The target is a nucleotidyltransferase substrate binding protein from Deinococci.

Target sequence: MDRLAQRISIAHRALETLAELPLGSSADTVIRDAAIQRFEYTLEAVWKAAQLYFRECEGIDLASPKSPKGVVRACYEVGILTEAEGRWGMQMVDDRNSTAHTYNEELAKAIFSRLPEHLALMRRLLEALGRNA

Starting minibinder: NEVERLLASIERILAEILEIFRRIAAGEGDVAGLKEQAQQLAKELRRLFRVVDKYEEAEEEERRRQ

Computed backbone of the complex, before any changes:
């Protein structure tokens, strides 16, 4: 299997594990913690698929692993993401970096409340990667 | 080849997590036990992502020397 195709497939499956949780309502701490954990590995999987896409399809070797925001910016620059999507993508990266501190309940609630939009953005990005690959 | 084996393992674990939640939604089995099992699989998954990244870096280093 083509490595890029395999990475995109893995990212889609990771996203499915997040999408199955009830993200649209206030949830108990068990569901919220599970959702944040799934967001963590899903974003990592999406990020790796995007890096490989840029190397293989655009000839761009993004500085890895130093710049998740650089991946978002590259997606905007080549037209995969709109300007608004790029701004939301920067929030998504910040939320990913903040997950180390989700023992803080207010932070965990804030991240959880944004997961539906993060899910939609990640789905859109993976679809664009698959079309352009 | 090791990267391909690790990625296949990652895909299998993701499928297991999805099946566990299908069972929970269907009311099958011990819900608390199933949630704990899914949590343990997610931990292993994060570990495997780190391991595969190491092997992928090694493959890229070898490719650059050619």

Every structure and binding effect described here is a computational prediction, not a measurement.

The first round swaps L18N and A38W into the binder, whose Leu18 rests on target Glu16 and Thr17 while Ala38 grazes target Arg38. If only improved binding counts, does this pair qualify?

It doesn't; predicted binding falls sharply. Trp38 lies against target Ala34 and Gln37, but Asn18 hardly reaches the target, and binder Arg46 loses its salt bridge to target Glu40. Losing leucine's nonpolar packing may outweigh what tryptophan adds.

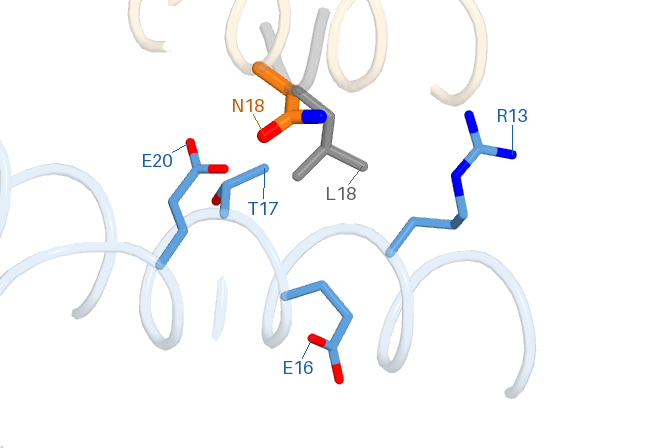
L18N near target Glu16, Thr17 and Glu20, with the old side chain gray, the new one orange and target residues blue. These views use one predicted model apiece and draw its polar contacts as dashes; the discussion ignores those that don't recur across predictions.

Binder Leu7 packs against target Gln6, Arg7 and Ile10, and binder Arg46 pairs with target Glu40, touching Tyr41 and sitting near Arg96. Do L7I and R46L cost anything?

Yes, the model loses binding. Ile7 gives up target Arg7, while Leu46 meets target Tyr41 and Glu44 but cannot bond with Glu40. That missing polar link is a plausible cause.

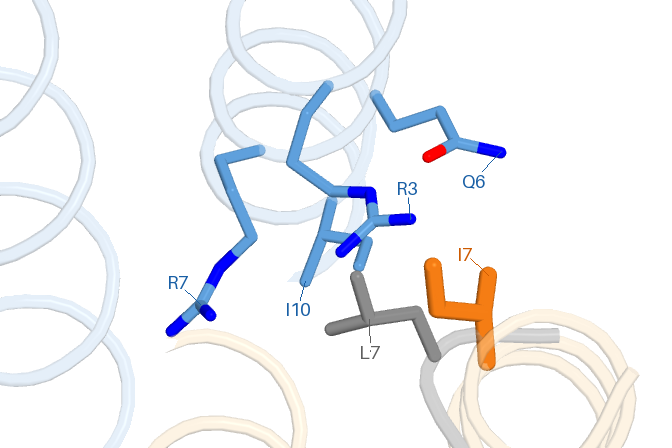
L7I beside target Gln6, Arg7 and Ile10.

Will V31E and R46Q let the binder engage more strongly? Its Val31 has no lasting target contact, and its Arg46 again starts beside target Glu40, Tyr41 and Arg96.

Yes, more strongly in the prediction, and this becomes the parent sequence. Glu31 makes no steady contact either, while Gln46 hydrogen-bonds to target Glu40 and stays on Tyr41. Glutamine probably helps by keeping a polar link without placing positive charge near target Arg96.

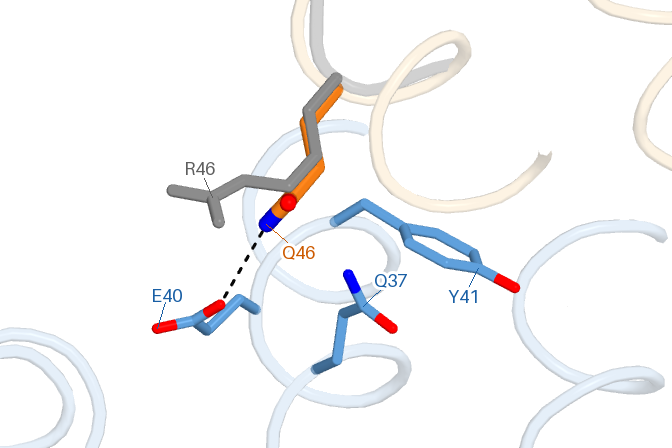
R46Q with target Gln37, Glu40 and Tyr41.

The next round combines F21N, L45R, V52I and E59R. Binder Phe21 covers target Glu20, Leu21 and Arg38; Leu45 touches target Tyr41; Val52 brushes target Arg7; and Glu59 pairs with target Arg3. Does the variant retain less affinity than the parent sequence?

Yes, far less is predicted. No reliable bound arrangement emerges, so new contacts cannot be read. Making two hydrophobic contacts polar and reversing a paired charge could all contribute.

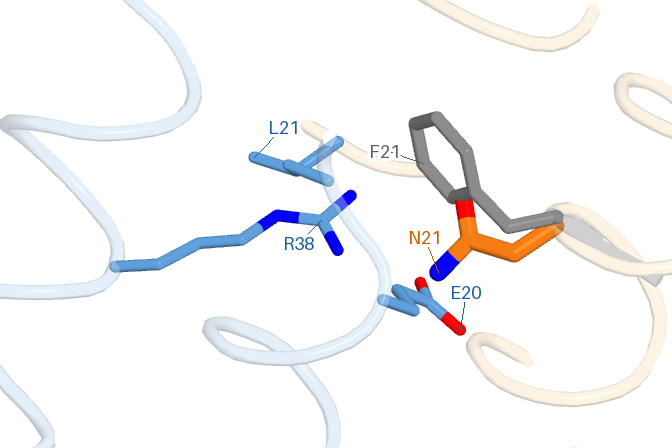
F21N overlaid on the parent's pose, near target Glu20, Leu21 and Arg38.

Are K35R, F49R, E59D and E60L together a downgrade? Binder Lys35 skims target Ile31, Phe49 sits among target Ile10, Tyr41 and Ala45, and binder Glu59 and Glu60 pair with target Arg3 and Arg55, respectively.

Yes, a large predicted downgrade. Arg49 leaves the hydrophobic patch for target Glu44, near the like-charged Arg96. Binder Arg35 makes only glancing contact, and Asp59 and Leu60 hold nothing steadily. The vacated patch and broken salt bridges are likely costs.

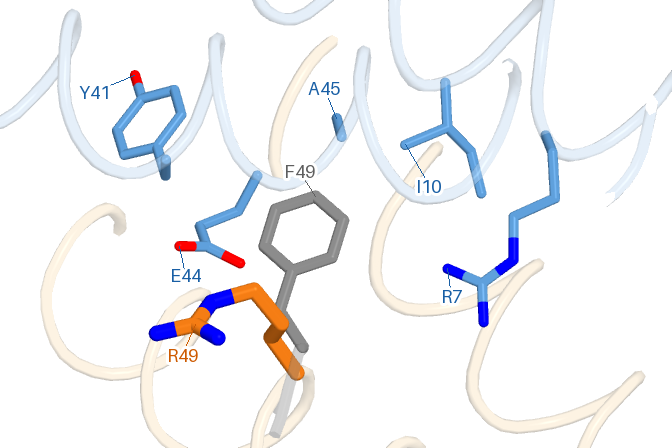
F49R among target Ile10, Tyr41, Glu44 and Ala45.

L7P and L18Y replace the binder leucines lying on target Gln6, Arg7 and Ile10 and on target Glu16 and Thr17. Do they qualify as an improvement?

They don't; computed binding drops steeply. Tyr18 extends its contacts to target Glu20, but Pro7 keeps only target Gln6. Proline lacks the backbone hydrogen that helices use for bonding, so it may also distort the first helix.

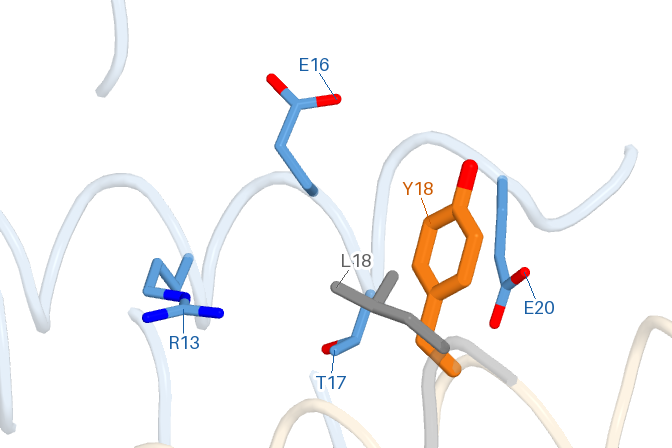
L18Y facing target Glu16, Thr17 and Glu20.

Do E4D, F21L, K35L and L45A cost any binding? Binder Glu4 and Lys35 only brush target Arg3 and Ile31, respectively; Phe21 lies on target Glu20, Leu21 and Arg38; and Leu45 meets target Tyr41.

No, predicted binding rises, and all four swaps join the parent sequence. Asp4 forms a salt bridge with target Arg3, Leu35 settles on target Ile31, and binder Leu21 contacts target Thr17 and Glu20. These gains may outweigh Ala45's loss of contact, though no swap is tested alone.

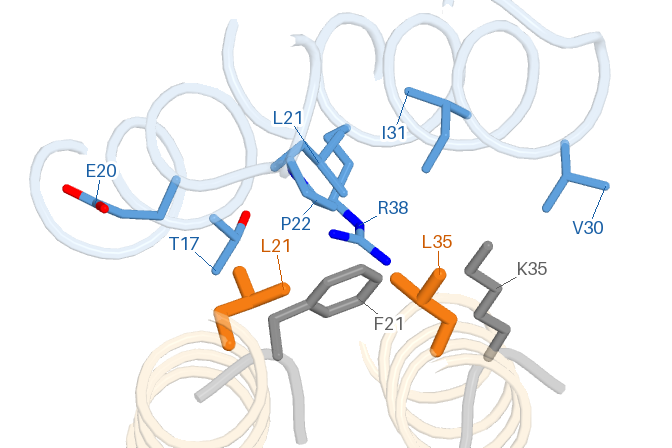
F21L and K35L with target Thr17, Glu20, Val30 and Ile31.

This round brings Q39T, A42S, Q46R and F49R. Binder Gln39 hydrogen-bonds to target Gln37 and Arg38, which Ala42 grazes; Gln46 bonds to target Gln37 and Glu40; and Phe49 covers target Ile10, Tyr41 and Ala45. Will engagement be stronger?

No, it is predicted to be much weaker, with no dependable placement of the binder. Both variants carrying F49R fare badly, which suggests that its patch needs a hydrophobic partner, although other swaps accompany it each time.

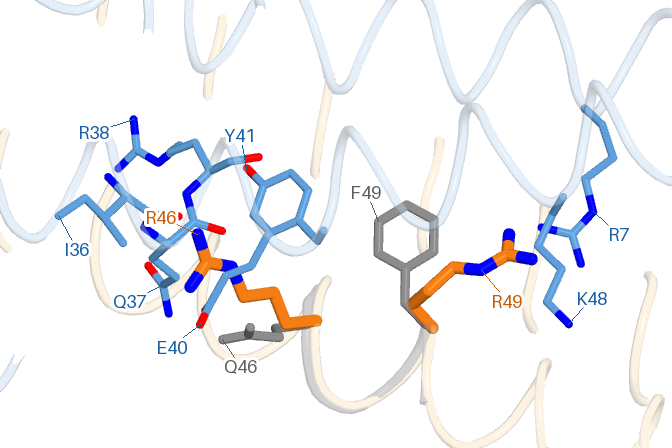
Q46R and F49R overlaid on the parent's pose, near target Gln37, Glu40 and Tyr41.

Binder Glu11 touches target Ile10, Ala15 skims target Arg13, Leu21 rests on target Thr17 and Glu20, and Ala42 grazes target Gln37, Arg38 and Tyr41. Is less affinity retained with E11A, A15D, L21N and A42Y?

Yes, modelled affinity is lower. Yet Ala11 touches target Arg13, Asp15 pairs with it, Asn21 bonds to target Glu20 and Arg38, and Tyr42 bonds to target Thr17. The contacts do not readily explain the decline, though binder Gln46 and Phe49 lose target Glu40 and Ile10, respectively.

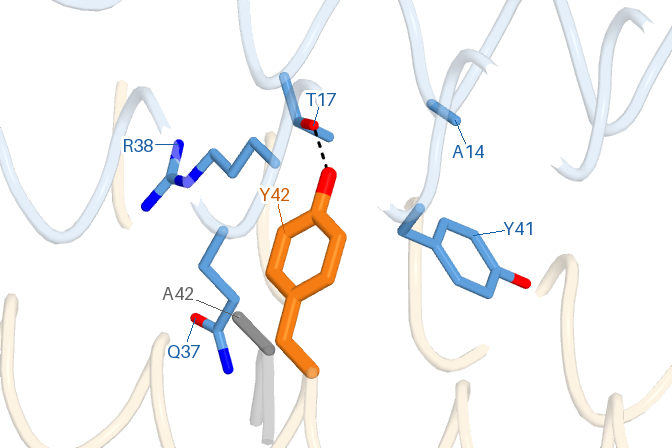
A42Y amid target Thr17, Arg38 and Tyr41.

Should Q39N with E60W count as a downgrade? Binder Gln39 hydrogen-bonds to target Gln37 and Arg38, and binder Glu60 forms a salt bridge with target Arg55.

No, it is a predicted upgrade, and both swaps enter the parent sequence. Asn39 keeps the bond to target Arg38, Trp60 lies against target Arg55, and binder Glu56 gains packing with target Arg3 and Lys48. Aromatic rings suit arginine's flat, charged end, which may explain part of the gain.

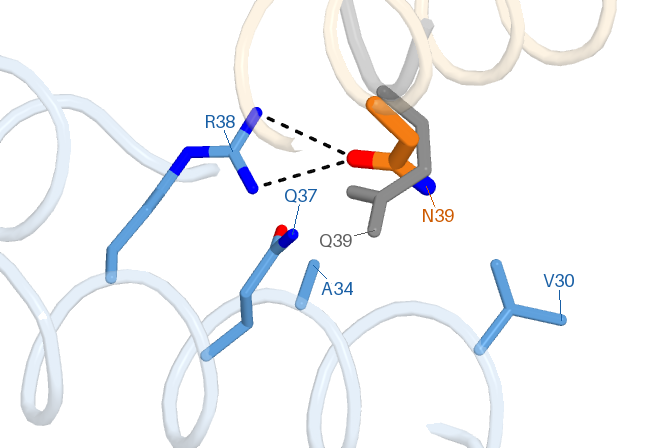
Q39N beside target Ala34, Gln37 and Arg38.

Now come L14R, L21R, N39Q and E56D. Binder Leu14 sits on target Arg13 and Ala14, Leu21 sits on target Thr17 and Glu20, Asn39 bonds to target Arg38, and Glu56 bridges target Arg3 and Arg7. Does this set earn a place by improving binding?

It doesn't; expected binding plunges, and the modelled complex is too uncertain to show contacts. Arg14 may be repelled by target Arg13, and the shorter Asp56 may struggle to reach its partners.

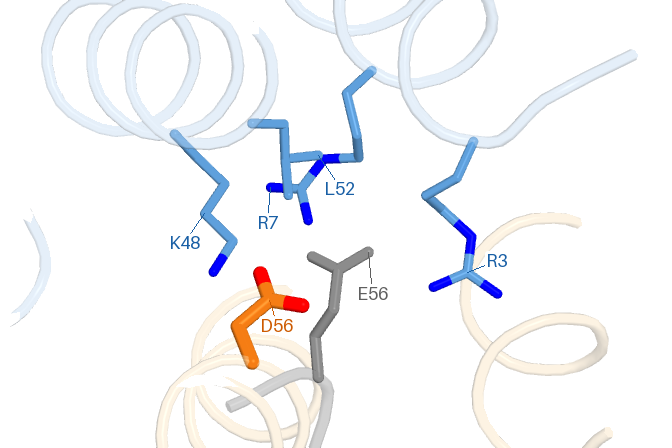
E56D overlaid on the parent's pose, near target Arg3, Arg7 and Lys48.

Is there a price for Q46N and E56Y? Binder Gln46 bonds to target Glu40 and touches Tyr41, while binder Glu56 pairs with target Arg3 and Arg7 and leans on Lys48.

Yes, a heavy one in predicted binding. Asn46 bonds to the backbone of target Gln37 and Tyr41 instead of to Glu40. Tyr56 still meets target Arg7 and Lys48, but lacks the negative charge that this basic patch probably favors.

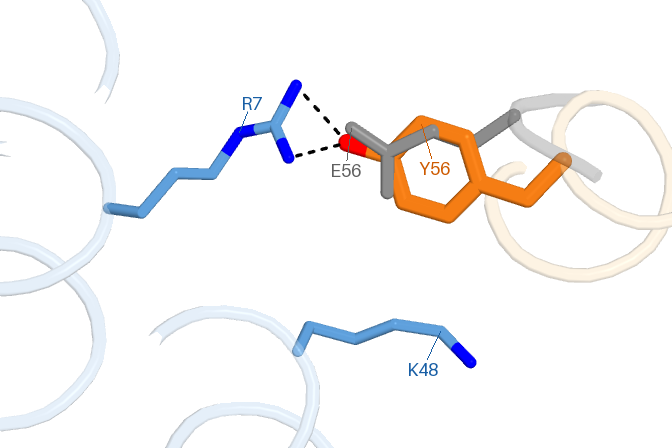
E56Y near target Arg7 and Lys48, with the parent overlaid on the variant's pose.

Binder Leu7 lies across target Gln6, Arg7 and Ile10, and binder Trp60 rests on target Arg55. Will L7G and W60E give a stronger hold?

No, the computed hold is weaker. Glu60 regains the salt bridge to target Arg55, but Gly7 scarcely meets target Gln6 and Ile10. Glycine offers no side chain and favors helices poorly, and losing the tryptophan may matter too.

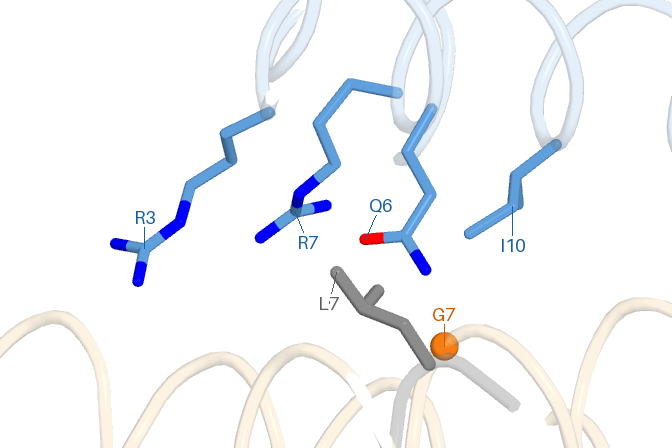
L7G opposite target Gln6, Arg7 and Ile10.

Do L7Y, E11A, L21Y and N39Y leave less affinity? Binder Leu7 and Glu11 share target Ile10, Leu21 touches target Thr17 and Glu20, and Asn39 bonds to target Arg38.

Yes, less is predicted. Tyr7 adds a hydrogen bond to target Arg7, Ala11 touches target Arg13, Tyr21 meets target Glu20 and Leu21, and Tyr39 turns to target Gln37. Binder Asp4 loses its salt bridge to target Arg3, so the bulky rings may be shifting useful contacts.

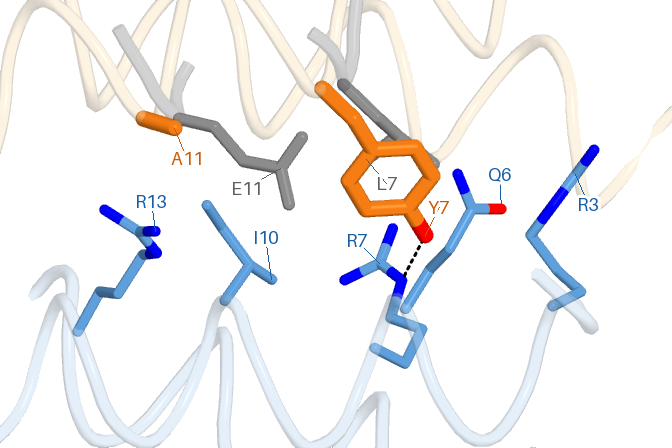
L7Y and E11A with target Arg7, Ile10 and Arg13.

Binder Leu7 contacts target Gln6, Arg7 and Ile10, and binder Glu11 also touches that isoleucine. Are L7I and E11S a step down?

No, the prediction is essentially a lateral move, and the parent sequence stays. Ile7 keeps target Gln6 and Ile10, and Ser11 hydrogen-bonds to target Arg13. Isoleucine seems tolerable here, hinting that R46L is the costlier swap in the second round.

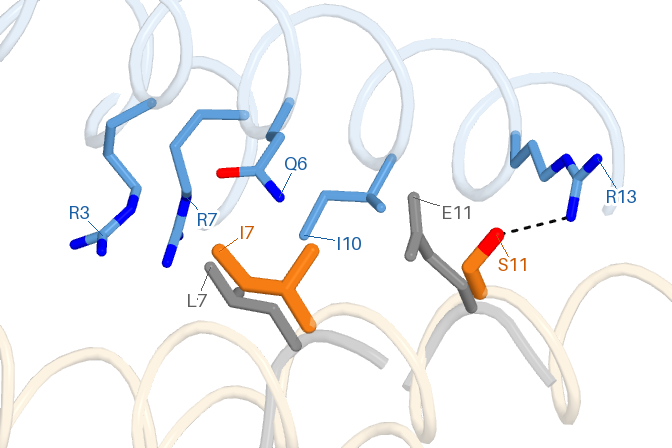
L7I and E11S near target Gln6, Ile10 and Arg13.

Binder Asn1 brushes target Arg3, and binder Glu59 forms a salt bridge with it. Do N1S and E59V qualify as a gain?

They don't; predicted binding is flat, and neither is kept. Ser1 stays at the margin and Val59 has no steady contact. The bridge appears dispensable, perhaps because binder Asp4 and Glu56 also pair with target Arg3.

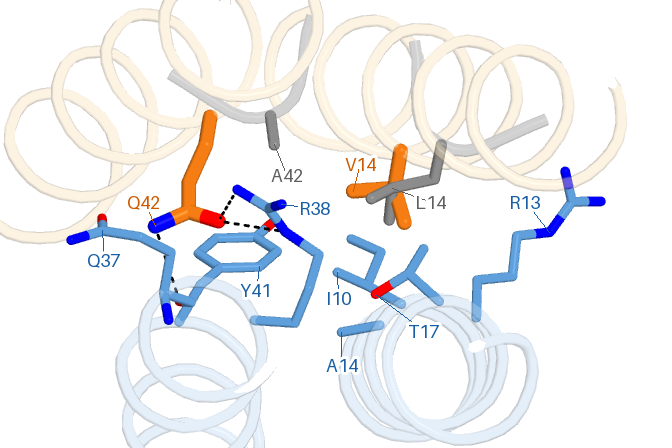
N1S next to target Arg3.

Do L14V, A42Q, W60Q and R64K sacrifice any binding? Binder Leu14 lies on target Arg13 and Ala14, Ala42 on target Tyr41 and Trp60 on target Arg55, while Arg64 pairs with target Asp61.

Yes, a great deal in the model. Val14 keeps its neighbors and Gln42 bonds to target Gln37 and Arg38, but Gln60 hardly reaches target Arg55 and Lys64 loses its pairing. A loosened end of the second helix may contribute, as may binder Leu35 slipping off target Ile31.

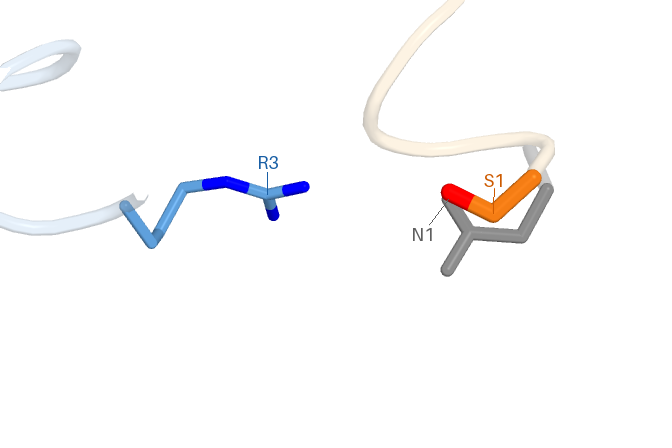
L14V and A42Q among target Arg13, Ala14, Gln37, Arg38 and Tyr41.

Binder Leu7 covers target Gln6, Arg7 and Ile10, and binder Phe49 covers target Ile10, Tyr41 and Ala45. Will L7F and F49W strengthen engagement?

No, predicted engagement is far weaker. Both positions keep their partners, with Phe7 adding target Arg3 and Trp49 adding target Ala14, but binder Gln46 loses its bond to target Glu40. The contacts explain little; two larger rings may crowd the space around target Ile10.

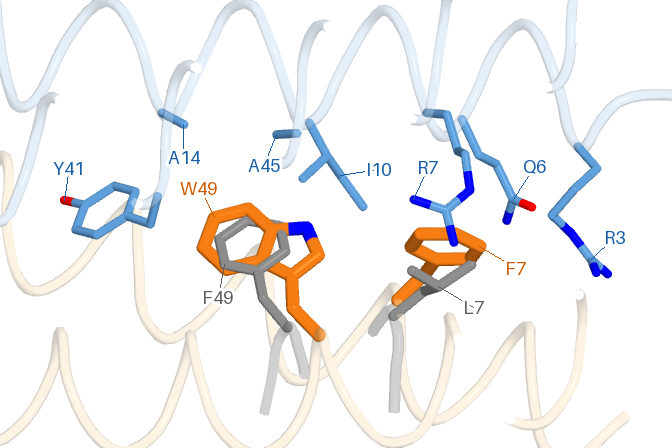
F49W and L7F around target Ile10, Ala14, Tyr41 and Ala45.

Which design comes out best overall?

It carries E4D, F21L, V31E, K35L, Q39N, L45A, R46Q and E60W, and is predicted to bind far better than the start, with a confidently modelled interface.

Its sequence: NEVDRLLASIERILAEILEILRRIAAGEGDEAGLLEQANQLAKEAQRLFRVVDKYEEAEWEERRRQ

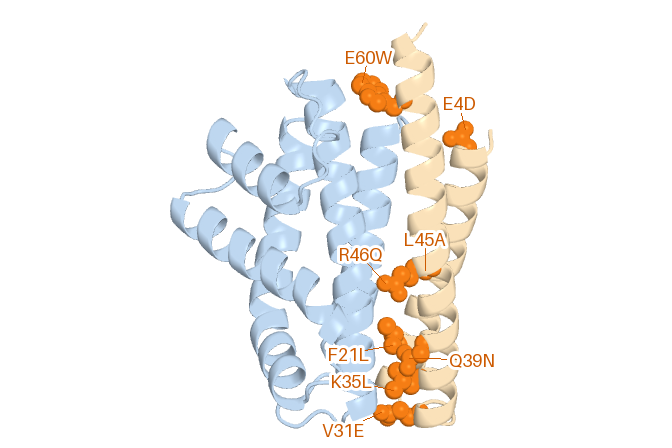
The final complex, with the target pale blue, the binder pale orange and side chains that differ from the start as orange spheres.

What does this target want from a binder?

With swaps always tested in groups, single-position preferences are inferences. The predictions favor medium-sized hydrophobic side chains along the first helix, with leucines at binder positions 7, 14, 18 and 21 following the target from Gln6 to Glu20. On the second helix, they favor Leu35 against target Val30 and Ile31, and Phe49 on target Ile10, Tyr41 and Ala45.

Around that packing, they favor neutral amides, with Asn39 at target Arg38 and Gln46 at target Glu40, and a small residue at binder position 42. Acids at binder positions 4, 53 and 56 complement the target's Arg3, Arg7 and Lys48, while binder Trp60 and Arg64 meet target Arg55 and Asp61.

They disfavor designs with proline, glycine or an aromatic ring at position 7, polar or charged replacements for the packing leucines, arginine or tryptophan at 49, or a shortened or uncharged side chain at 56. Extra contacts from bulkier residues do not reliably improve predicted binding.